Designing a nanobody against a DUF5615 domain-containing protein

A glutamate projects from a helix of our target, with a phenylalanine, arginines and more glutamates around it. The target is a DUF5615 domain-containing protein from the Patescibacteria group, and the binder is a nanobody. Every structure and binding outcome here comes from computational prediction rather than measurement.

Target sequence: MIKFLADENIAFRVIETLREEKFNVLSIYEEKLSGLSDEKILRMAQRQKRIILTHDKDFGNLIHQPHQLHSGIILLRLKNQSPQNVINHLIPFLKKIKLDKIKNRLVVFQEGRIRII

Starting nanobody: DVQLVESGGGLVQPGGSLRLSCAASGFTDNTGSMGWFRQAPGKEREFIGTITLRHGNTWYAVSEKGRFTISRDNSKNTLYLQMNSLRPEDTAVYYCARRDYSSDGGGFNYWGQGTLVTVSS

Co-folded model of the target and the binder:
């Protein structure tokens, strides 16, 4: 089962649509964890084996630091960041992809391309 | 247009059970979710869990340890919170809330007035 940790800026429409598709999505906002640093969020997600779902490109910088472990990051860099557009790109991708292809990887969503690094 | 009215609060002994109800009116569609929150004296409001309106999918706060169950009566537009094995630290005002997806991705748009639950000998 794919598990996510959603950053506080991820719309609840996205979160709840993922939950209805049977993905396990923990919300930073619901758990009142918005005061945590990005490093603490990354460590918590790694310990819980959760892929971080975020609009914040600064998470990409953190994974390049020495000894930084993570369980994966999905970075949403769509021009149209509306919840419906995020859903339209993210759900079909997640239904087709195997966990092994995105686990511990950086996945970048842009219009017209999805990059797995 | 949406109105939420909680009921079922009261005094209960430790180890007891209580079922809270939330009567919802004014719905025009079945999008979004409803949730339960509580606020103990001197504390911040605490998330308990949600249920989506379209498919009935429940989600509970990490701190919730399986004593509380959220359910919904489809025919009466009523949200329930079943609380079992109650403890004094469950004493709080319990709130029903609803979010729709129309204007804000972050929070609940509608709130009830709350119902007091007191767990004491």
């Amino acid at each position: 089962m794919i598990k996510f940790l959603a950053d506080e800026n991820i719309a609840f429409r996205v979160i709840e649509t993922l939950r209805e598709e049977k993905f396990n999505v923990l919300s930073i906002y619901e758990e009142k964890l918005s005061g945590l640093s990005d490093e603490k969020i990354l460590r918590m997600a790694q310990r819980q084996k959760r892929i971080i779902l975020t609009h914040d490109k600064d998470f990409g910088n953190l994974i390049h630091q020495p000894h930084q472990l993570h369980s994966g990051i999905i970075l949403l860099r769509l021009k149209n960041q509306s919840p419906q557009n995020v859903i339209n790109h993210l759900i079909p991708f997640l239904k087709k992809i195997k966990l092994d292809k995105i686990k511990n990887r950086l996945v970048v969503f842009q219009e017209g391309r999805i990059r797995i690094i | 247009d949406v109105q939420l009215v909680e009921s079922g609060g009261g005094l209960v002994q430790p180890g007891g059970s209580l079922r809270l109800s939330c009567a919802a009116s004014g719905f025009t569609d079945n999008t979004g979710s409803m949730g339960w929150f509580r606020q103990a004296p001197g504390k911040e409001r605490e998330f308990i869990g949600t249920i989506t309106l379209r498919h009935g999918n429940t989600w509970y706060a990490v701190s919730e340890k399986g004593r509380f169950t959220i359910s919904r009566d489809n025919s009466k537009n009523t949200l329930y919170l079943q609380m079992n094995s109650l403890r004094p630290e469950d004493t709080a005002v319990y709130y029903c809330a609803r979010r729709d997806y129309s204007s804000d991705g972050g929070g609940f748009n509608y709130w009830g007035q709350g119902t007091l639950v007191t767990v004491s000998s």

Numbering runs sequentially along each chain, with no antibody scheme, and our glutamate is target Glu16. The nanobody's CDR loops gather around it, while the framework meets target Glu30, Glu31 and Lys32. Each variant is made from, and compared with, the best design so far, which we call the working design.

Binder Ser33, in CDR1, hydrogen-bonds to target Glu16. True or false: alanine in place of Ser33 would favor binding?

Prediction: False; it would strongly disfavor binding. No reliable binding pose emerges. Alanine is serine without the hydroxyl, so the lost hydrogen bond is the likely cause.

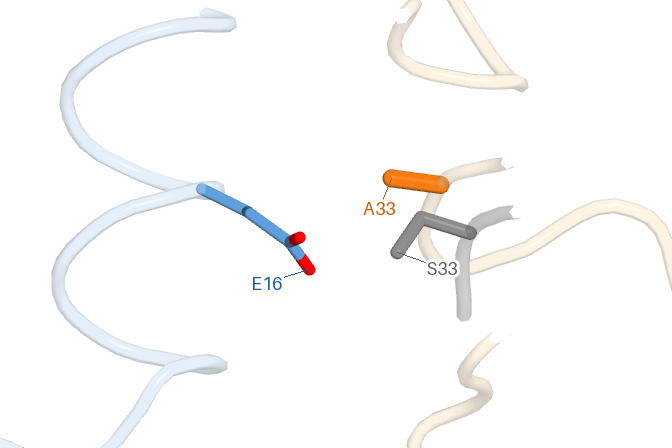
Alanine in place of binder Ser33 beside target Glu16, with the old side chain gray, the new one orange and target residues blue. Dashes in these pictures mark polar contacts in a single prediction; the discussion ignores those that don't recur across predictions.

Methionine in place of Ser33 offers target Glu16 a long, flexible side chain instead of a hydroxyl. Should it go into the affinity-maturation round?

Prediction: No; it seems to undermine binding severely. The nanobody's placement becomes uncertain. Methionine cannot replace the hydrogen bond and may also crowd the site.

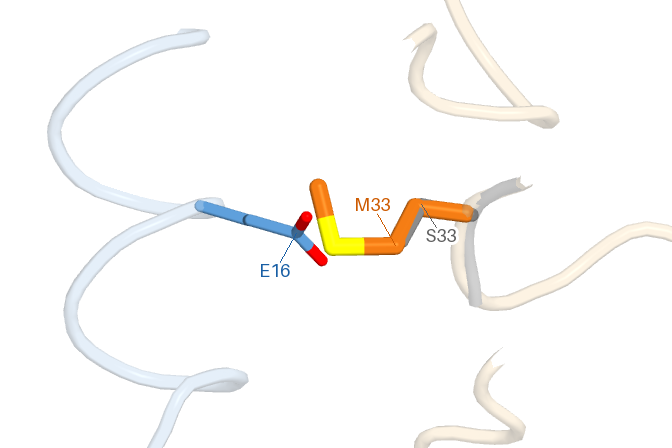
Methionine in place of binder Ser33, laid onto the earlier pose, with target Glu16.

Binder Arg99, in CDR3, lies against target Phe12 and forms salt bridges with Glu16 and Glu30, though the target's positive Arg19 is close by. Weaker or stronger: the binder with alanine in place of Arg99?

Prediction: Much weaker. The complex has no dependable arrangement. Losing the salt bridges and packing probably costs more than any relief from charge repulsion.

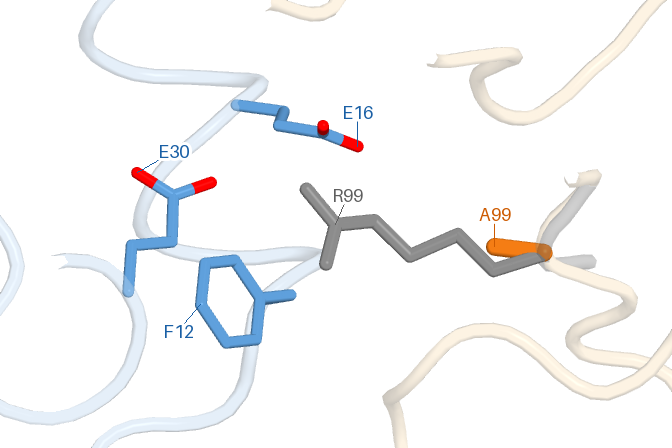
Alanine in place of binder Arg99, laid onto the earlier pose, with target Phe12, Glu16 and Glu30.

Isoleucine in place of Ser33 puts a branched hydrocarbon where the binder hydrogen-bonds to target Glu16. Does this variant gain or lose affinity?

Prediction: It loses a great deal, and no clear pose remains. Like alanine and methionine, isoleucine offers the carboxylate no polar partner, which may explain their shared result.

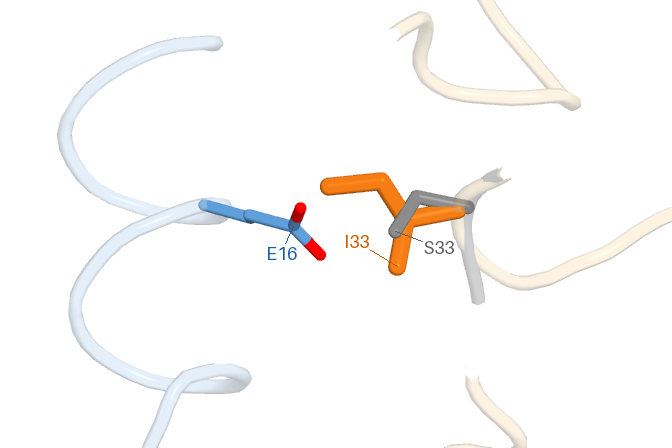
Isoleucine in place of binder Ser33, laid onto the earlier pose, with target Glu16.

Binder Trp59, in CDR2, covers target Arg19 and the strand residues Asn24, Val25 and Leu26. True or false: glutamate in place of Trp59 would favor binding?

Prediction: False; it would disfavor binding greatly, leaving the pose unresolved. Glutamate could in principle pair with Arg19, but it presumably cannot stand in for a broad ring against the strand.

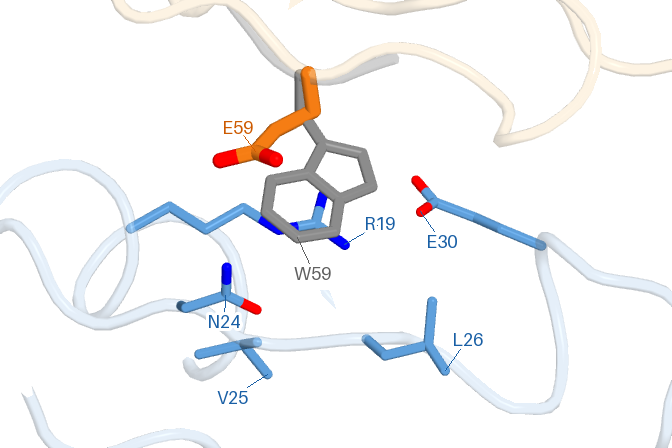
Glutamate in place of binder Trp59, laid onto the earlier pose, with target Arg19, Asn24, Val25, Leu26 and Glu30.

Binder Thr50, in CDR2, only grazes target Glu16, Arg19 and Glu30. Should aspartate in place of Thr50 go forward?

Prediction: No; it seems to undermine binding badly. There is no trustworthy pose to inspect, but repulsion from the glutamates plausibly outweighs any attraction to Arg19.

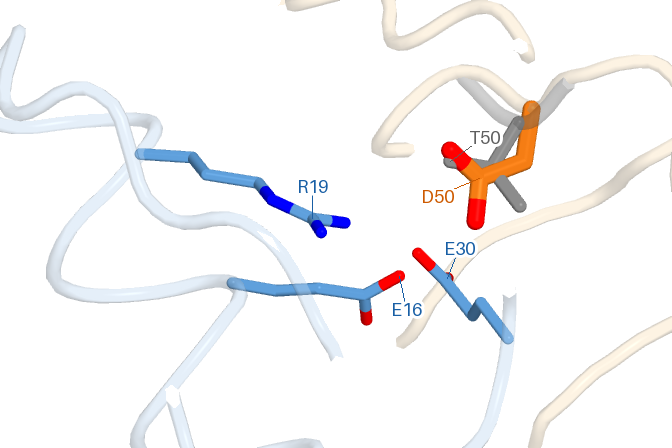
Aspartate in place of binder Thr50, laid onto the earlier pose, with target Glu16, Arg19 and Glu30.

Binder Gly106, in CDR3, makes only glancing contact with target Phe12 and Tyr29. Weaker or stronger: the binder with tryptophan in place of Gly106?

Prediction: Weaker. The nanobody cannot be placed with confidence. The ring may not fit, or the loop may need glycine's backbone freedom.

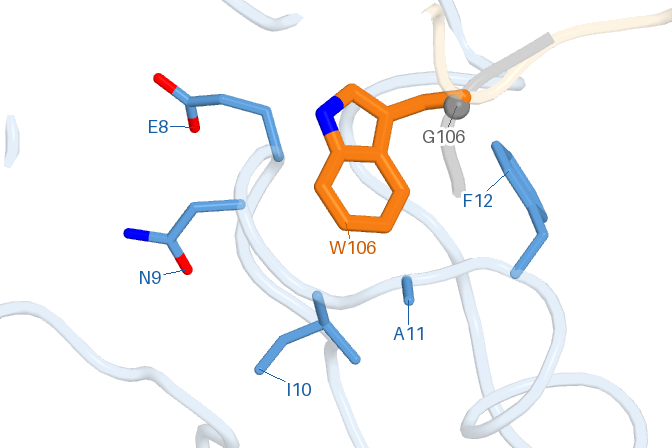
Tryptophan in place of binder Gly106, with target Glu8 through Phe12.

Binder Asn57, in CDR2, rests against target Glu20. With aspartate in place of Asn57, does the nanobody gain or lose affinity?

Prediction: It loses affinity heavily, and its position becomes doubtful. The side chain's shape hardly changes, so the likely trouble is a negative charge beside Glu20.

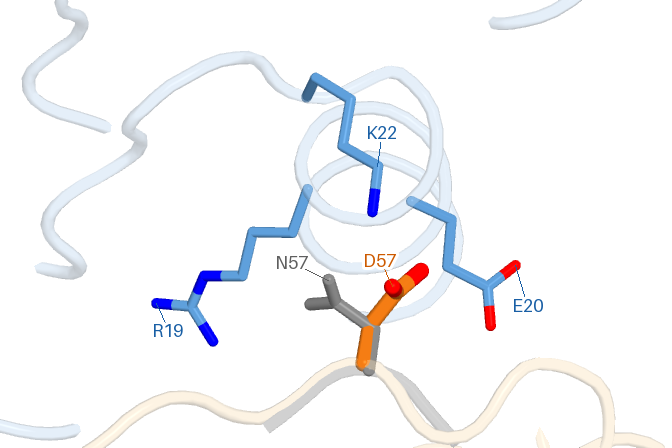
Aspartate in place of binder Asn57, laid onto the earlier pose, with target Arg19, Glu20 and Lys22.

Binder Thr52, in CDR2, sits against target Glu16 and Glu20 and hydrogen-bonds to the latter. True or false: serine in place of Thr52 would favor binding?

Prediction: False; it would sharply disfavor binding. No convincing pose survives, although serine keeps a hydroxyl. Threonine's methyl group may fill space against the helix and help aim the hydrogen bond.

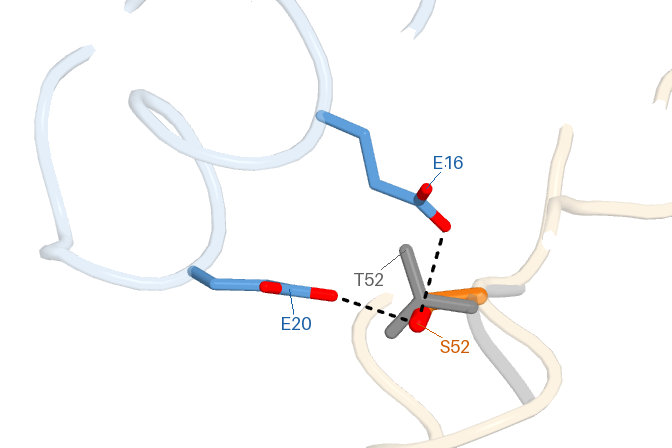
Serine in place of binder Thr52, with target Glu16 and Glu20.

Binder Gly105, in CDR3, just brushes target Ala11 and Phe12. Should methionine in place of Gly105 go into the maturation round?

Prediction: Yes; it seems to boost binding. Met105 lies along target loop residues Asn9 and Ile10, and its backbone hydrogen-bonds to that of Phe12. The flexible side chain probably adds packing while settling CDR3 against the loop. Met105 joins the working design.

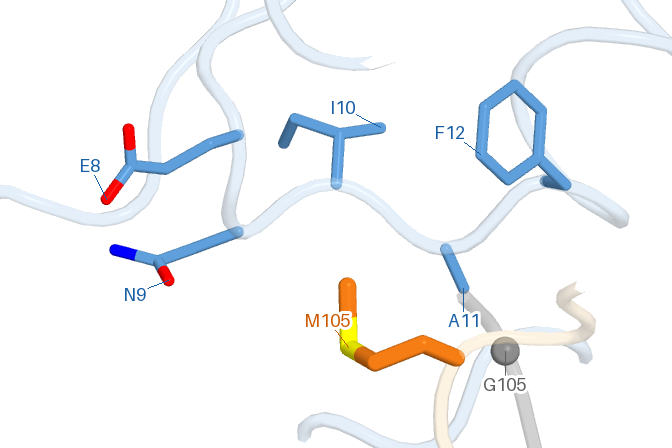
Methionine in place of binder Gly105, with target Glu8 through Phe12.

Binder His55, in CDR2, leans on target Glu20. Weaker or stronger: the binder with asparagine in place of His55?

Prediction: Stronger. Asn55 still touches Glu20, and neighboring binder Arg54 now packs against that glutamate and forms a salt bridge with it. The benefit may be indirect, with the smaller residue letting the arginine in. We keep Asn55 alongside Met105.

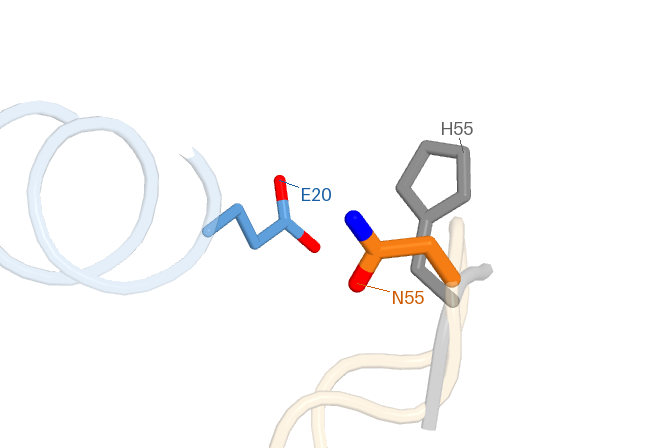
Asparagine in place of binder His55, with target Glu20.

In the working design, Tyr101 of CDR3 lies against target Arg13 and Glu16 and hydrogen-bonds to Glu16. Does a variant with aspartate in place of Tyr101 gain or lose affinity?

Prediction: It loses a great deal, with no well-defined pose. Aspartate might attract Arg13, but it gives up the ring and hydroxyl and probably repels Glu16.

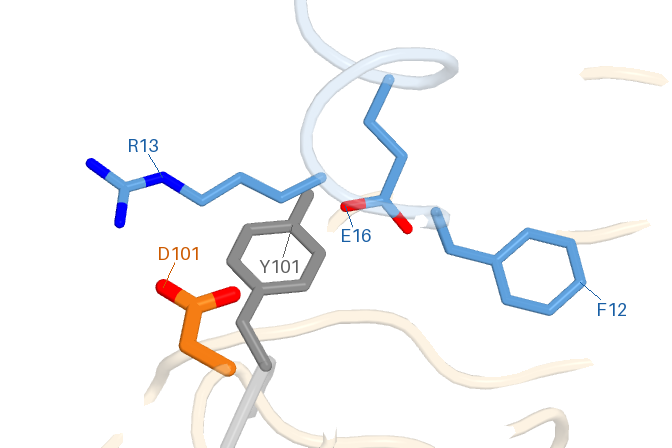
Aspartate in place of binder Tyr101, with target Phe12, Arg13 and Glu16.

Return to binder Arg99, which touches target Phe12 and bridges Glu16 and Glu30. True or false: isoleucine in place of Arg99 would favor binding?

Prediction: False; it would strongly disfavor binding, and the pose is again unreliable. Extra hydrophobic bulk does not rescue what alanine lost, suggesting that this position needs arginine's charge and reach.

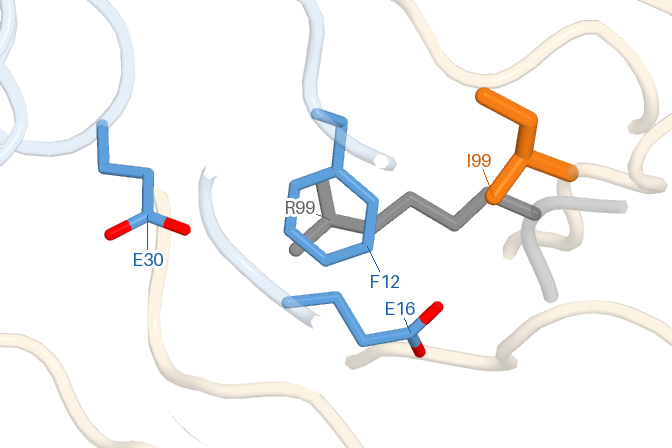
Isoleucine in place of binder Arg99, with target Phe12, Glu16 and Glu30.

Threonine in place of Asn57 exchanges the binder's amide against target Glu20 for a hydroxyl and a methyl group. Should it go forward?

Prediction: Yes; it seems to boost binding. Thr57 contacts target Arg19 as well as Glu20. Unlike aspartate it is neutral, and its branched shape probably fits the helix better than asparagine does. Thr57 joins Asn55 and Met105.

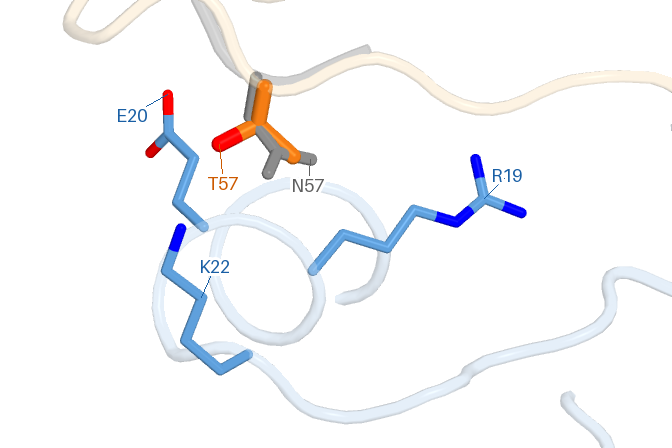
Threonine in place of binder Asn57, with target Arg19, Glu20 and Lys22.

Arginine in place of Ser33 trades the hydroxyl that bonds to target Glu16 for a positive charge. Is binding weaker or stronger?

Prediction: Much weaker, with no credible pose. The charge looks suitable, but arginine is probably too large and may repel binder Arg99, which already engages Glu16.

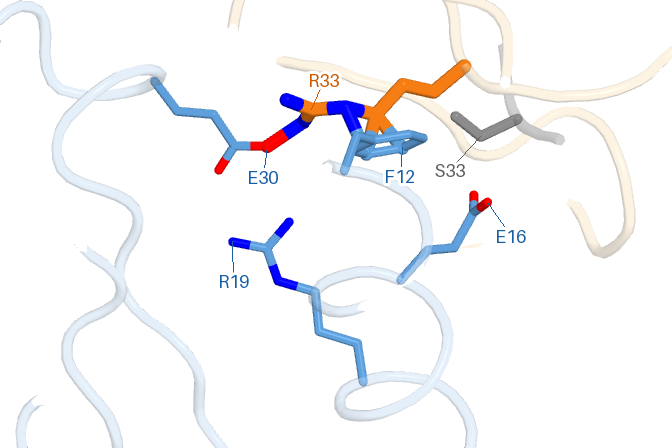
Arginine in place of binder Ser33, with target Phe12, Glu16, Arg19 and Glu30.

Leucine in place of Trp59 puts a smaller hydrophobic group where the binder covers target Arg19, Asn24, Val25 and Leu26. Does this variant gain or lose affinity?

Prediction: It loses affinity heavily. Leu59 reaches only Arg19. Binder Val62 picks up target Leu26, but the salt bridge from binder Glu44 to target Lys32 disappears, as does the backbone bond from Met105 to target Phe12. Together with the glutamate result, this suggests that tryptophan's breadth helps seat the whole nanobody.

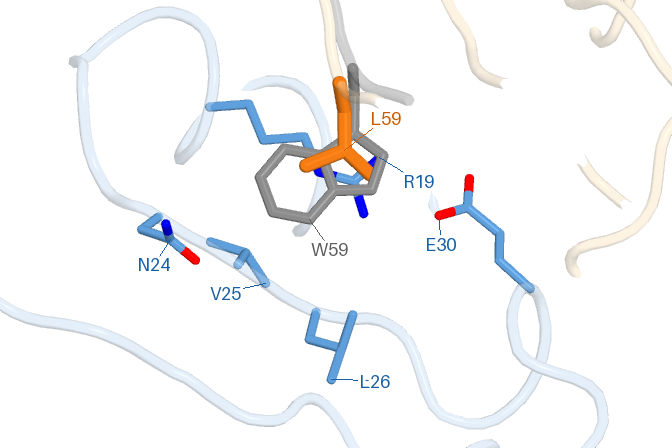
Leucine in place of binder Trp59, with target Arg19, Asn24, Val25, Leu26 and Glu30.

Binder Tyr101 meets target Arg13 and Glu16 through packing and a hydrogen bond. True or false: alanine in place of Tyr101 would favor binding?

Prediction: False; it would disfavor binding greatly. Ala101 makes no consistent contact, and binder Met105 loses both its packing against target Ile10 and its backbone bond to Phe12. Binder Arg99 no longer sits close to target Arg19, apparently too little compensation. The tyrosine likely braces the rest of CDR3.

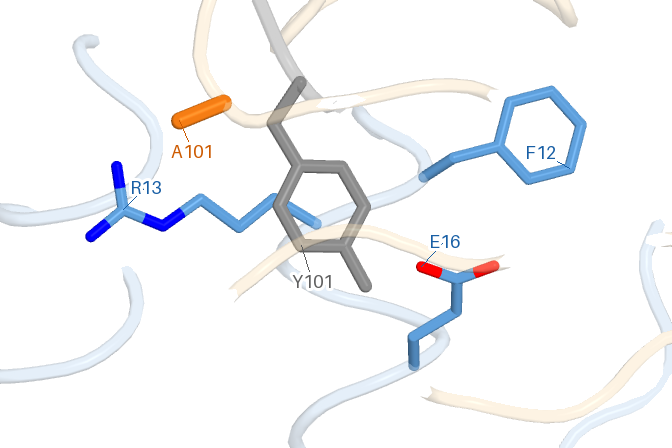
Alanine in place of binder Tyr101, with target Phe12, Arg13 and Glu16.

Isoleucine in place of Tyr101 offers a branched hydrocarbon where the ring meets target Arg13 and the hydroxyl bonds to Glu16. Should it go into the maturation round?

Prediction: No; it seems to undermine binding severely. Ile101 touches Arg13 but not Glu16. Again binder Arg99 parts from target Arg19, and Met105 loses its backbone bond to target Phe12. Bulk alone seems insufficient, since none of the replacements tried supplies tyrosine's ring and hydroxyl.

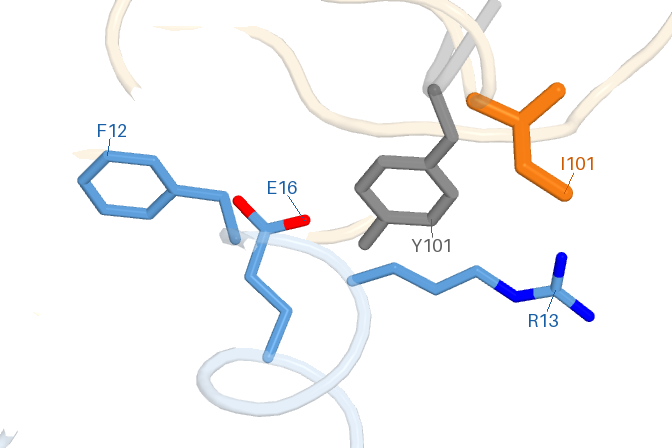
Isoleucine in place of binder Tyr101, with target Phe12, Arg13 and Glu16.

The best design overall carries asparagine in place of His55, threonine in place of Asn57 and methionine in place of Gly105. Its interface is confidently modelled, and it is predicted to bind far better than the starting nanobody.

Final nanobody: DVQLVESGGGLVQPGGSLRLSCAASGFTDNTGSMGWFRQAPGKEREFIGTITLRNGTTWYAVSEKGRFTISRDNSKNTLYLQMNSLRPEDTAVYYCARRDYSSDMGGFNYWGQGTLVTVSS

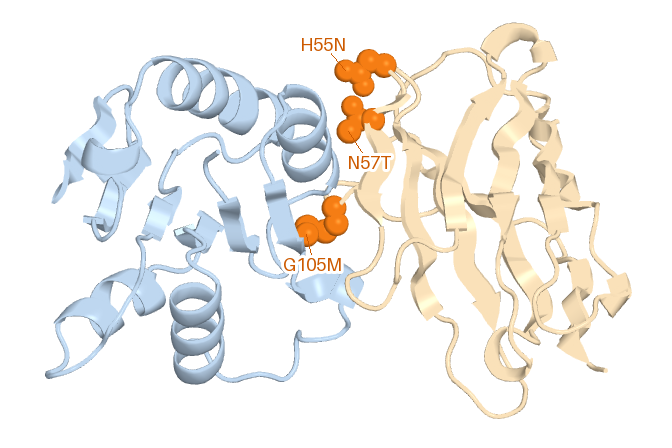
The whole final complex, with the target pale blue, the binder pale orange and the changed side chains Asn55, Thr57 and Met105 as orange spheres.

So what does this target want from a binder? Around target Glu16, the predictions favor a small hydroxyl at binder position 33, threonine at 52, tyrosine at 101 and an arginine at 99 that also reaches target Glu30. They favor a broad tryptophan at 59, spanning target Arg19 and the adjoining strand. Framework residues Glu44, Arg45, Phe47 and Val62 contact target Glu30 through Lys32, though no variant tests them.

The predicted gains lie around that core. They come from neutral, compact residues at binder positions 55 and 57, with Arg54 able to pair with target Glu20, and from methionine at 105 against the target loop. The predictions argue against acidic side chains at binder positions 50, 57, 59 and 101, against bulk at 33 or tryptophan at 106, and against trimming the core side chains, even by a hydroxyl or a methyl group.